Engineer: The target is a putative acetyltransferase from Bacillota: MINLKEGNNKFYLGDNENDIKAEVTYINSSNNTLILNHTFVSKELRGQKIGAQLVKRVVDYARENNKKIIPQCWFADDEFKAHKEYEDVLAK

The starting binder is this nanobody, with both chains numbered sequentially: QLQLVESGGGLVQAGGSMRLSCAASRNIDDDYVGWHRQAPGKQRELVAKIWGEDTYYADSVKGRFTISRDNTKNTVYLQMNSLKVEDTAVYYCAAGAMSAKEGYWGQGTQVTVSS

Modelled complex:
Amino acid sequence: MINLKEGNNKFYLGDNENDIKAEVTYINSSNNTLILNHTFVSKELRGQKIGAQLVKRVVDYARENNKKIIPQCWFADDEFKAHKEYEDVLAK
Amino acid sequence: QLQLVESGGGLVQAGGSMRLSCAASRNIDDDYVGWHRQAPGKQRELVAKIWGEDTYYADSVKGRFTISRDNTKNTVYLQMNSLKVEDTAVYYCAAGAMSAKEGYWGQGTQVTVSS
């Protein structure tokens, strides 16, 4: 439902990358692996499950691009624990 | 720095209820908070999490457990109803910034559900 913008190694809500209201970022690591290293949601966006949607967007991106994810930030790690259906893109 | 202390665990009969508390040493209004549990010989698993008004529950506890917070007391609660023997575990709370690599963890409180 949320229309996330694509930035440089990120997906976000905000007018531009200098006015971020919510974002998820990753690092391209080894061959076909993304390190999901940062998730941020501003207070004004609470109650809308934006954090979960951000992580899902990276999962969808990984599926579309045949990538695996290392959920390095603890919010993202918890999302992978909460969603068994994300296991197809979870890096070991 | 953030220190977390869990309390409220103990022995309870199956079908009973129990409320766990996680008291924080600082205001955690803006923190992401989760309850995890670890049963003997098993991996630690996520039970429930809360950020602001957003909540999540593992399927195994959905409908039986409720996470809540009282920001005036810097405390997060886990209300556990209709307890089952398989809920037996050490329960840990964790809190910290959503963007952090790791959260801060308490030392845990034992919950034992007897049949």
């Amino acid at each position: 439902m949320i229309n996330l913008k694509e930035g440089n190694n990120k997906f976000y809500l905000g007018d531009n990358e200098n006015d971020i209201k919510a974002e998820v970022t990753y690092i391209n690591s080894s061959n076909n692996t993304l390190i999901l290293n940062h998730t941020f949601v501003s207070k004004e966006l609470r109650g809308q499950k934006i954090g979960a949607q951000l992580v899902k967007r990276v999962v969808d991106y990984a599926r579309e691009n045949n990538k695996k994810i290392i959920p390095q930030c603890w919010f993202a790690d918890d999302e992978f624990k909460a969603h068994k259906e994300y296991e197809d893109v979870l890096a070991k | 720095q953030l220190q977390l202390v869990e309390s409220g665990g103990g022995l309870v009969q199956a079908g009973g209820s129990m409320r766990l508390s996680c008291a924080a040493s600082r205001n955690i209004d803006d923190d992401y908070v989760g309850w995890h549990r670890q049963a003997p010989g098993k991996q630690r698993e996520l039970v429930a999490k809360i950020w602001g008004e957003d909540t999540y529950y593992a399927d195994s506890v959905k409908g039986r457990f409720t996470i809540s917070r009282d920001n005036t007391k810097n405390t997060v609660y886990l209300q556990m109803n209709s307890l089952k023997v398989e809920d037996t575990a050490v329960y840990y709370c964790a809190a910290g910034a959503m963007s952090a690599k790791e959260g801060y963890w308490g030392q845990g409180t034992q919950v034992t559900v007897s049949s």

Analyst: Every structure and effect here comes from computed predictions of the interface, not from measurement.

Engineer: What is the expected affinity change for the binder's D29E and W51F variant?

Analyst: An increase, so it becomes the running best. In CDR2, F51 lies against target V41 and R46 as the tryptophan does, suggesting that a smaller ring suffices. In CDR1, position 29 gives up its backbone hydrogen bond to target R46, while binder D30 gains packing there. Neither edit can be credited alone.

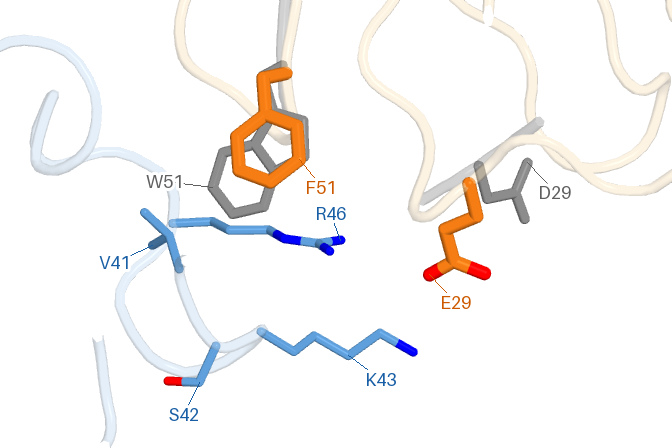
W51F and D29E are shown near target V41, K43 and R46, with old side chains gray, new ones orange and target residues blue. Only one of the repeated predictions is pictured each time, with dashes for its possible hydrogen bonds; some don't hold up in repeat predictions, and the text doesn't count them.

Engineer: Should I expect D30A with G96P to leave binding intact, or change it?

Analyst: Expect a large change for the worse. The variant has no reliable placement on the target. Alanine removes the charge behind binder D30's salt bridges to target K43 and R46, and proline restricts the CDR3 backbone near target W74. Either could be responsible.

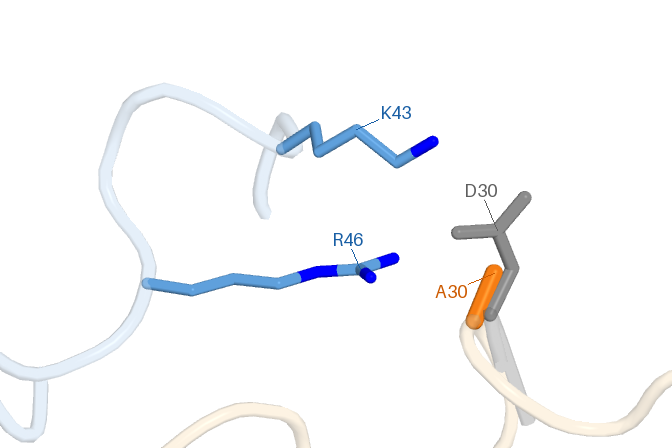
D30A is overlaid on the earlier design's pose beside target K43 and R46.

Engineer: Will K49W and G52D, both in CDR2, let the binder engage the target more strongly?

Analyst: Yes, more strongly in the prediction, and both carry forward. Binder position 49 trades a salt bridge with target E79 for packing against target F75, and D52 rests on target R46, which glycine only grazes. Aromatic contact and an acid beside arginine plausibly outweigh the lost bridge and some lost packing by binder D30 and M98.

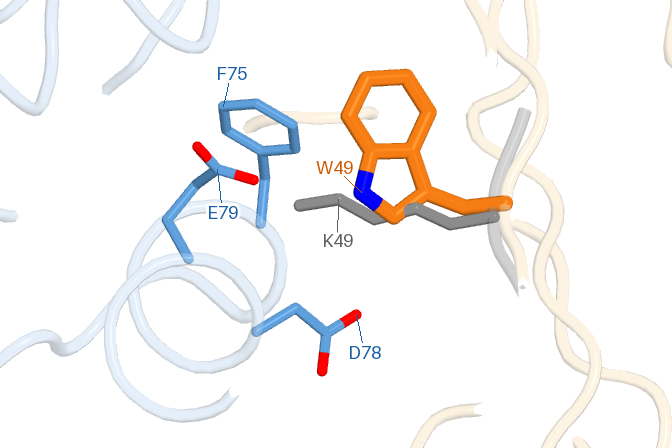
Binder edit K49W is shown with target F75, D78 and E79.

Engineer: Does the W49Y and A100I variant bind more tightly or more loosely than the running best?

Analyst: Far more loosely, as modelled. Binder Y49 still meets target F75 and adds a hydrogen bond to target E79. In CDR3, I100 keeps the backbone bond to target W74 and adds packing. Binder D54 loses its bond to target G47, but with so much gained, the contacts don't explain the drop.

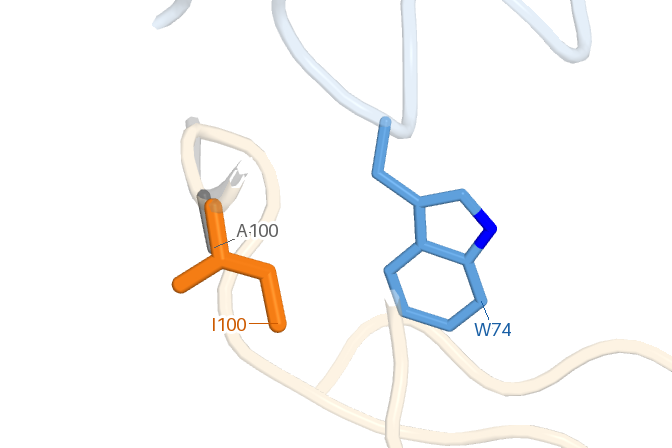
A100I is shown beside target W74.

Engineer: Are Y32D and G96A likely to make the binder stickier?

Analyst: No, it is predicted to be much less sticky, with no trustworthy pose. In the running best, CDR1's Y32 lies against target W74, F75 and D78 and hydrogen-bonds to that aspartate. The edit removes the ring and would put one acid near another, though losing binder G96 may also matter.

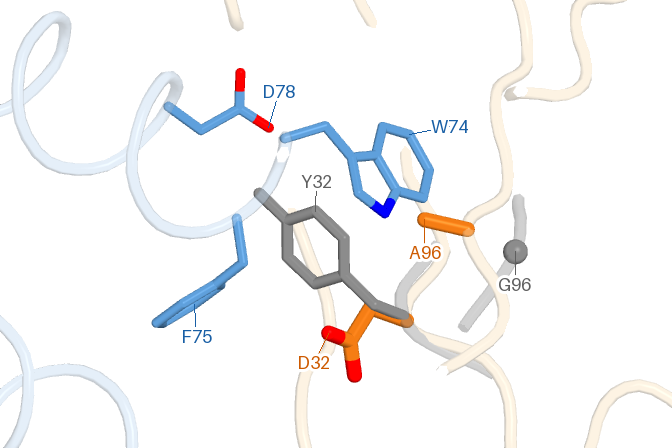
Y32D and G96A are overlaid on the earlier design's pose near target W74, F75 and D78.

Engineer: Describe the change in predicted affinity when Y32D is paired with S99N instead.

Analyst: Predicted affinity falls steeply, and the binding position is again uncertain. The same ring is gone, and so is the CDR3 serine that sits against target H38. Sharing Y32D with the previous step makes that edit a suspect, without isolating it.

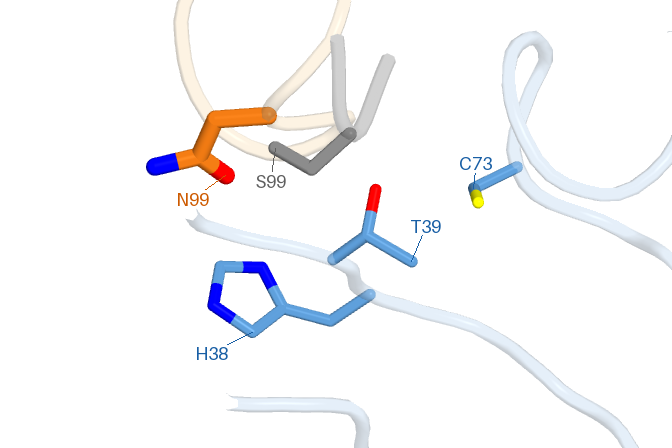
S99N is shown with target H38, T39 and C73.

Engineer: What is the expected affinity change for F51N with E102Y?

Analyst: A large decrease, with no dependable complex to inspect. Binder F51 leans on target R46 in the running best, and a small polar amide may replace that ring poorly. CDR3's E102 only brushes target W74, so its contacts say little about what tyrosine does there.

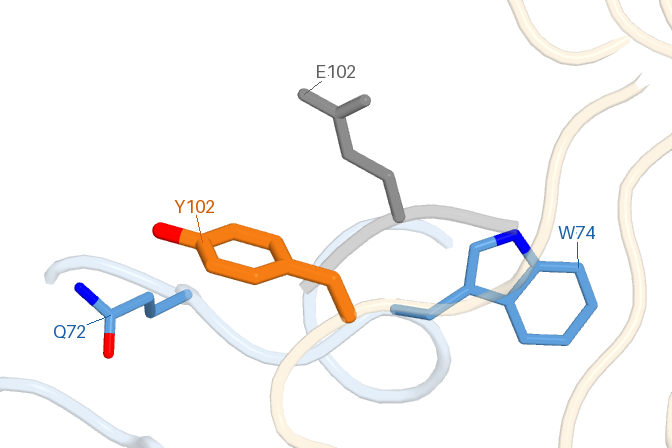
E102Y is shown near target Q72 and W74.

Engineer: Should I expect G96A with A97E to preserve binding, or change it?

Analyst: Change it, much for the worse, and the prediction settles on no clear pose. Binder G96 lies at the edge of target W74, and binder A97 makes a backbone hydrogen bond to that residue. This loop may need glycine's flexibility, or may tolerate a charge poorly beside the indole ring.

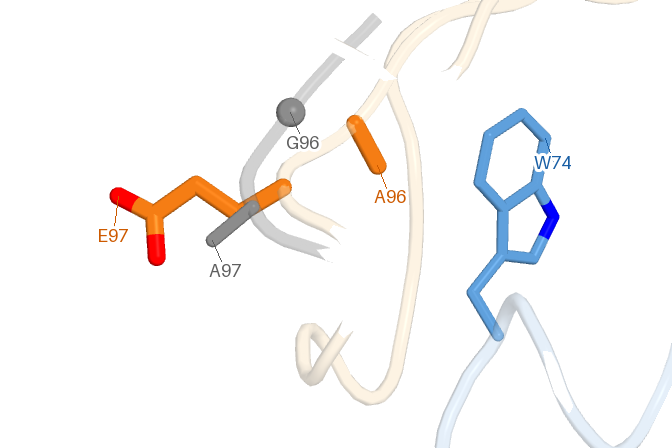
G96A and A97E are shown beside target W74.

Engineer: Will D52Y and A97P let the binder engage more strongly?

Analyst: Yes, more strongly as computed, making this the running best. Binder Y52 covers target K43 as well as R46, and binder E53 gains a salt bridge to that arginine. Binder P97 keeps the backbone bond to target W74 and may steady the loop. Binder F51 leaves target R46 and binder D30 loses its salt bridges, so those contacts appear replaceable.

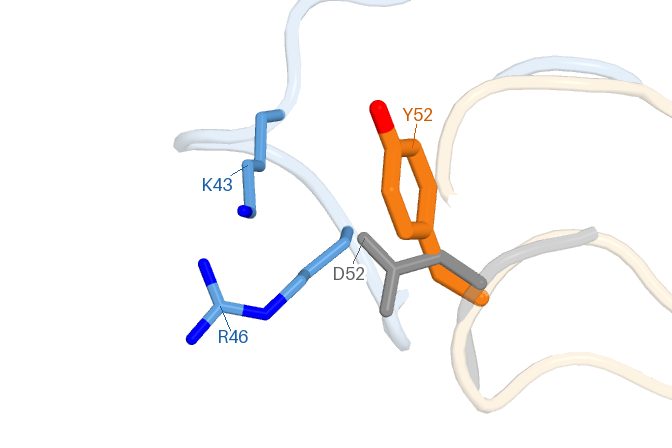
D52Y is shown with target K43 and R46.

Engineer: Does Y52D with M98E bind more tightly or more loosely than that design?

Analyst: Much more loosely in the prediction, which cannot place it reliably. CDR3's M98 nestles among target T39, V41 and F75, a largely nonpolar patch where burying a charge should be costly. An earlier running best accommodates D52, which points toward M98E, although the reversal may contribute.

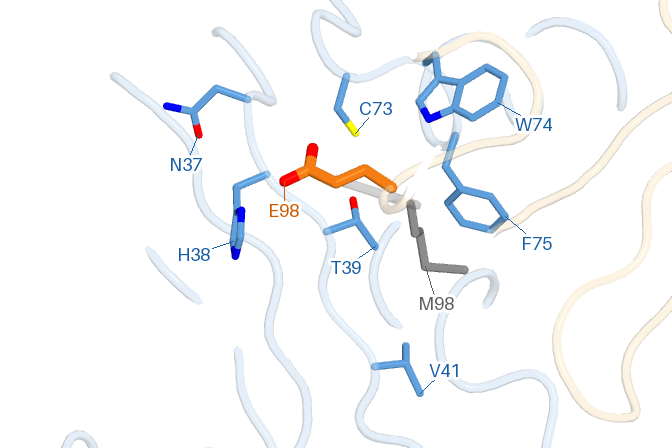
M98E is overlaid on the earlier design's pose among target residues including T39, V41 and F75.

Engineer: Are E53G and D54L likely to make the binder stickier?

Analyst: No, it is expected to be far less sticky. Binder G53 loses the packing and salt bridge with target R46. Binder L54 lies along the target's G47, Q48 and K49 loop but cannot make aspartate's hydrogen bond to the target K49 backbone. Nonpolar contact seems a poor substitute for these polar links.

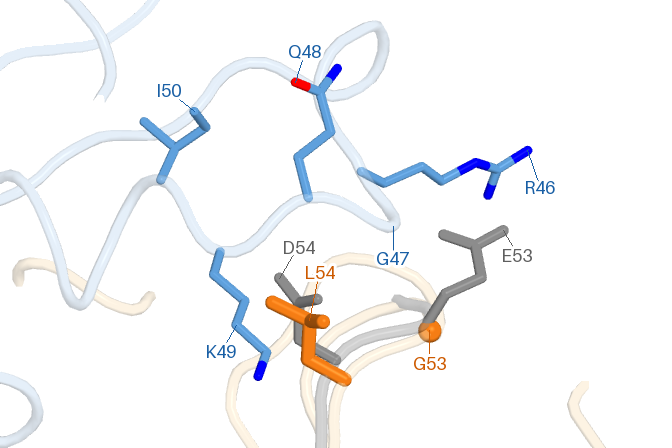
D54L and E53G are shown along target R46 through I50.

Engineer: Describe the change in predicted affinity from Y32R with P97M.

Analyst: Predicted affinity falls sharply. Binder R32 still touches target W74, F75 and D78, with a salt bridge replacing the hydrogen bond to that aspartate, and binder M97 retains the backbone bond to target W74. The contacts leave the fall unexplained, though tyrosine's shape or proline's rigidity might matter.

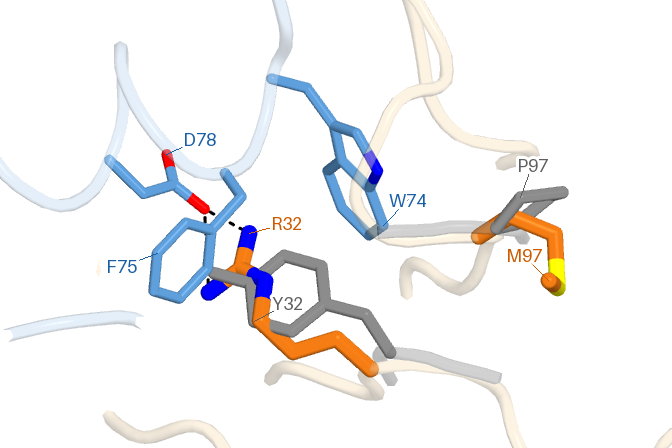
Y32R and P97M are shown with target W74, F75 and D78.

Engineer: What is the expected affinity change for Y32E with P97F?

Analyst: A large decrease, and no convincing bound arrangement emerges. Glutamate would take the binder's ring away from target W74 and F75 and bring negative charge toward target D78. Phenylalanine adds bulk where the binder's loop bonds to target W74, so crowding is also possible.

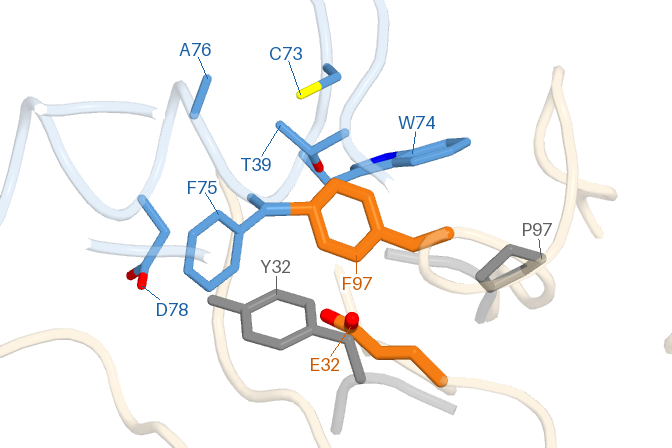
P97F and Y32E are shown near target T39, W74, F75 and D78.

Engineer: Should I expect Y32T with A100S to leave binding intact?

Analyst: No, expect it to be far worse, with the pose in doubt. Threonine is neutral but probably too short to reproduce tyrosine's reach across target W74, F75 and D78. Serine could in principle keep binder A100's backbone bond to target W74, but its own effect is unknown.

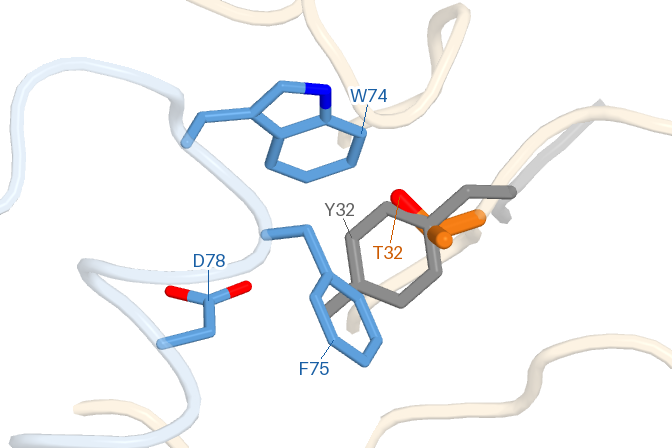
Y32T is shown beside target W74, F75 and D78.

Engineer: Will E53D and G96P let the binder engage more strongly?

Analyst: No, far less strongly as modelled, and without a credible placement. Aspartate keeps binder E53's charge but may not reach target R46 as well. Proline could also distort the binder's loop beside target W74, consistent with the earlier loss involving G96P.

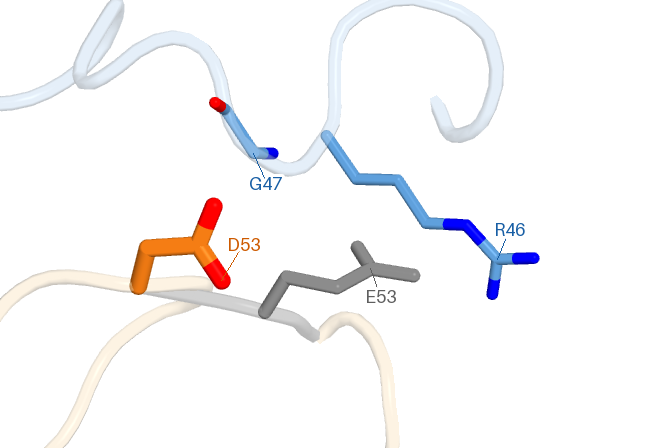
E53D is shown with target R46 and G47.

Engineer: Does Y52Q with E53R bind more tightly or more loosely than the running best?

Analyst: Far more loosely, by prediction. Binder Q52 exchanges packing on target K43 and R46 for a hydrogen bond to the target V41 backbone. Binder R53 puts a positive charge beside target R46, probably turning attraction into repulsion. The binder also loses E29's salt bridge to target K43 and the backbone bonds made by its S99 and K101.

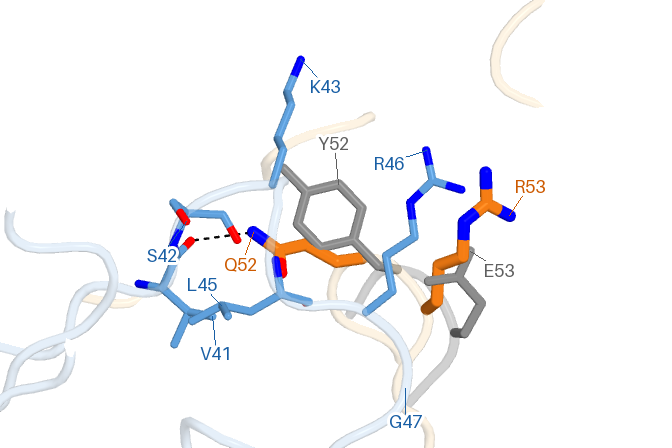
Y52Q and E53R are shown near target V41, K43 and R46.

Engineer: Are A95I and A100V likely to make the binder stickier?

Analyst: No, it is predicted to be less sticky, though the loss is milder than the previous one. Binder position 95 hardly reaches target W74 either way, while binder V100 keeps its backbone bond there and adds packing. Despite new hydrogen bonds elsewhere, binder S99 loses its backbone pairing with target T39, suggesting that extra bulk shifts CDR3.

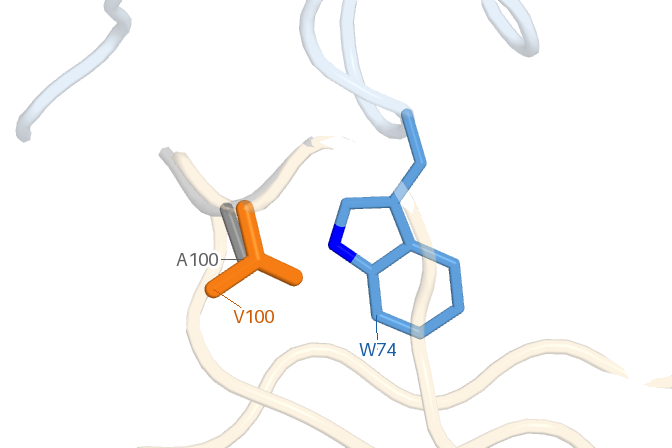
A100V is shown beside target W74.

Engineer: Describe the change in predicted affinity from D54N with G103Y.

Analyst: Predicted affinity falls a long way, leaving no well-defined complex. Binder D54 hydrogen-bonds to the target K49 backbone, and a neutral amide may do that less well. Binder G103 only skims target W74, but a tyrosine there could reshape CDR3. The two effects cannot be separated.

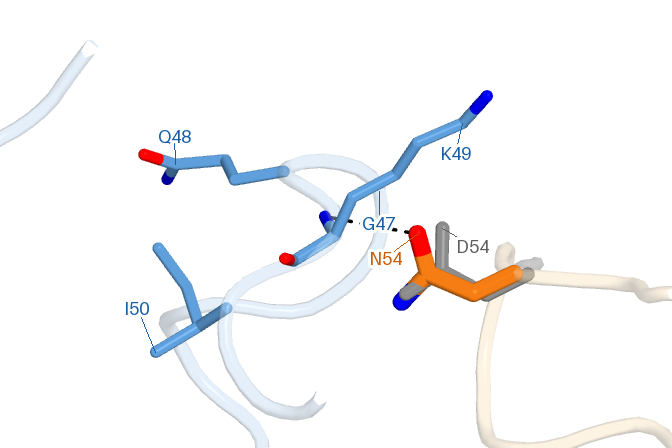
D54N is shown along target G47 through I50.

Engineer: What is the expected affinity change for Y56V with A100M?

Analyst: A large decrease. In CDR2, V56 scarcely reaches target A82, on which the tyrosine rests, and binder M100 loses the backbone bond to target W74. Gains elsewhere, including binder W49's contact with target E79, apparently do not compensate.

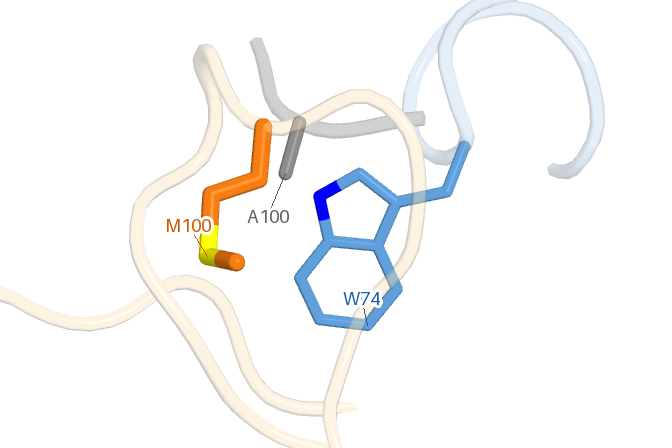
A100M is shown beside target W74.

Engineer: Which design is best overall?

Analyst: The one from the D52Y and A97P step, predicted to bind far better than the start, with a confidently modelled interface. Relative to the start, it carries D29E, K49W, W51F, G52Y and A97P: QLQLVESGGGLVQAGGSMRLSCAASRNIEDDYVGWHRQAPGKQRELVAWIFYEDTYYADSVKGRFTISRDNTKNTVYLQMNSLKVEDTAVYYCAAGPMSAKEGYWGQGTQVTVSS

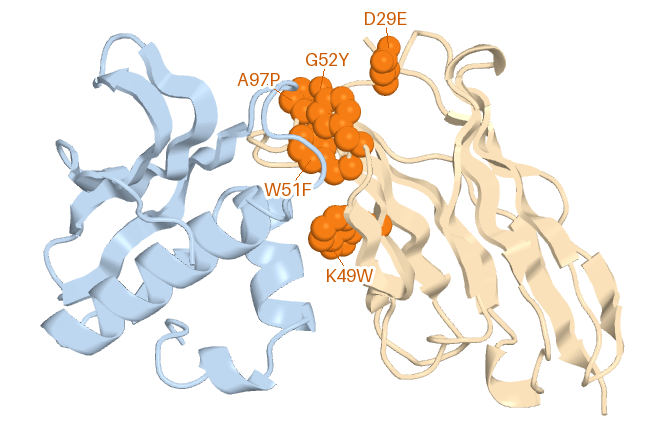
The whole final complex is shown with the target pale blue, the binder pale orange and side chains that differ from the start as orange spheres.

Engineer: What does this target want from a binder?

Analyst: The edits all come in pairs, so preferences at single positions are inferences. Around the target's helical W74, F75 and D78, the predictions favor aromatic and nonpolar cover from binder Y32, W49 and M98, with binder Y56 reaching target A82. At the target's basic K43 and R46, they favor a ring at binder position 52 and glutamates at 29 and 53. Nearby, binder F51 covers target V41, and binder D54 holds the backbone of target K49.

In CDR3, they favor G96, P97 and a small A100, in a loop that makes backbone hydrogen bonds to target T39 and W74. They disfavor variants that replace binder Y32 or G96, enlarge position 100, put a charge at 98, or alter the acids at 53 and 54, including a positive charge facing target R46. Added contacts alone do not ensure better predicted binding.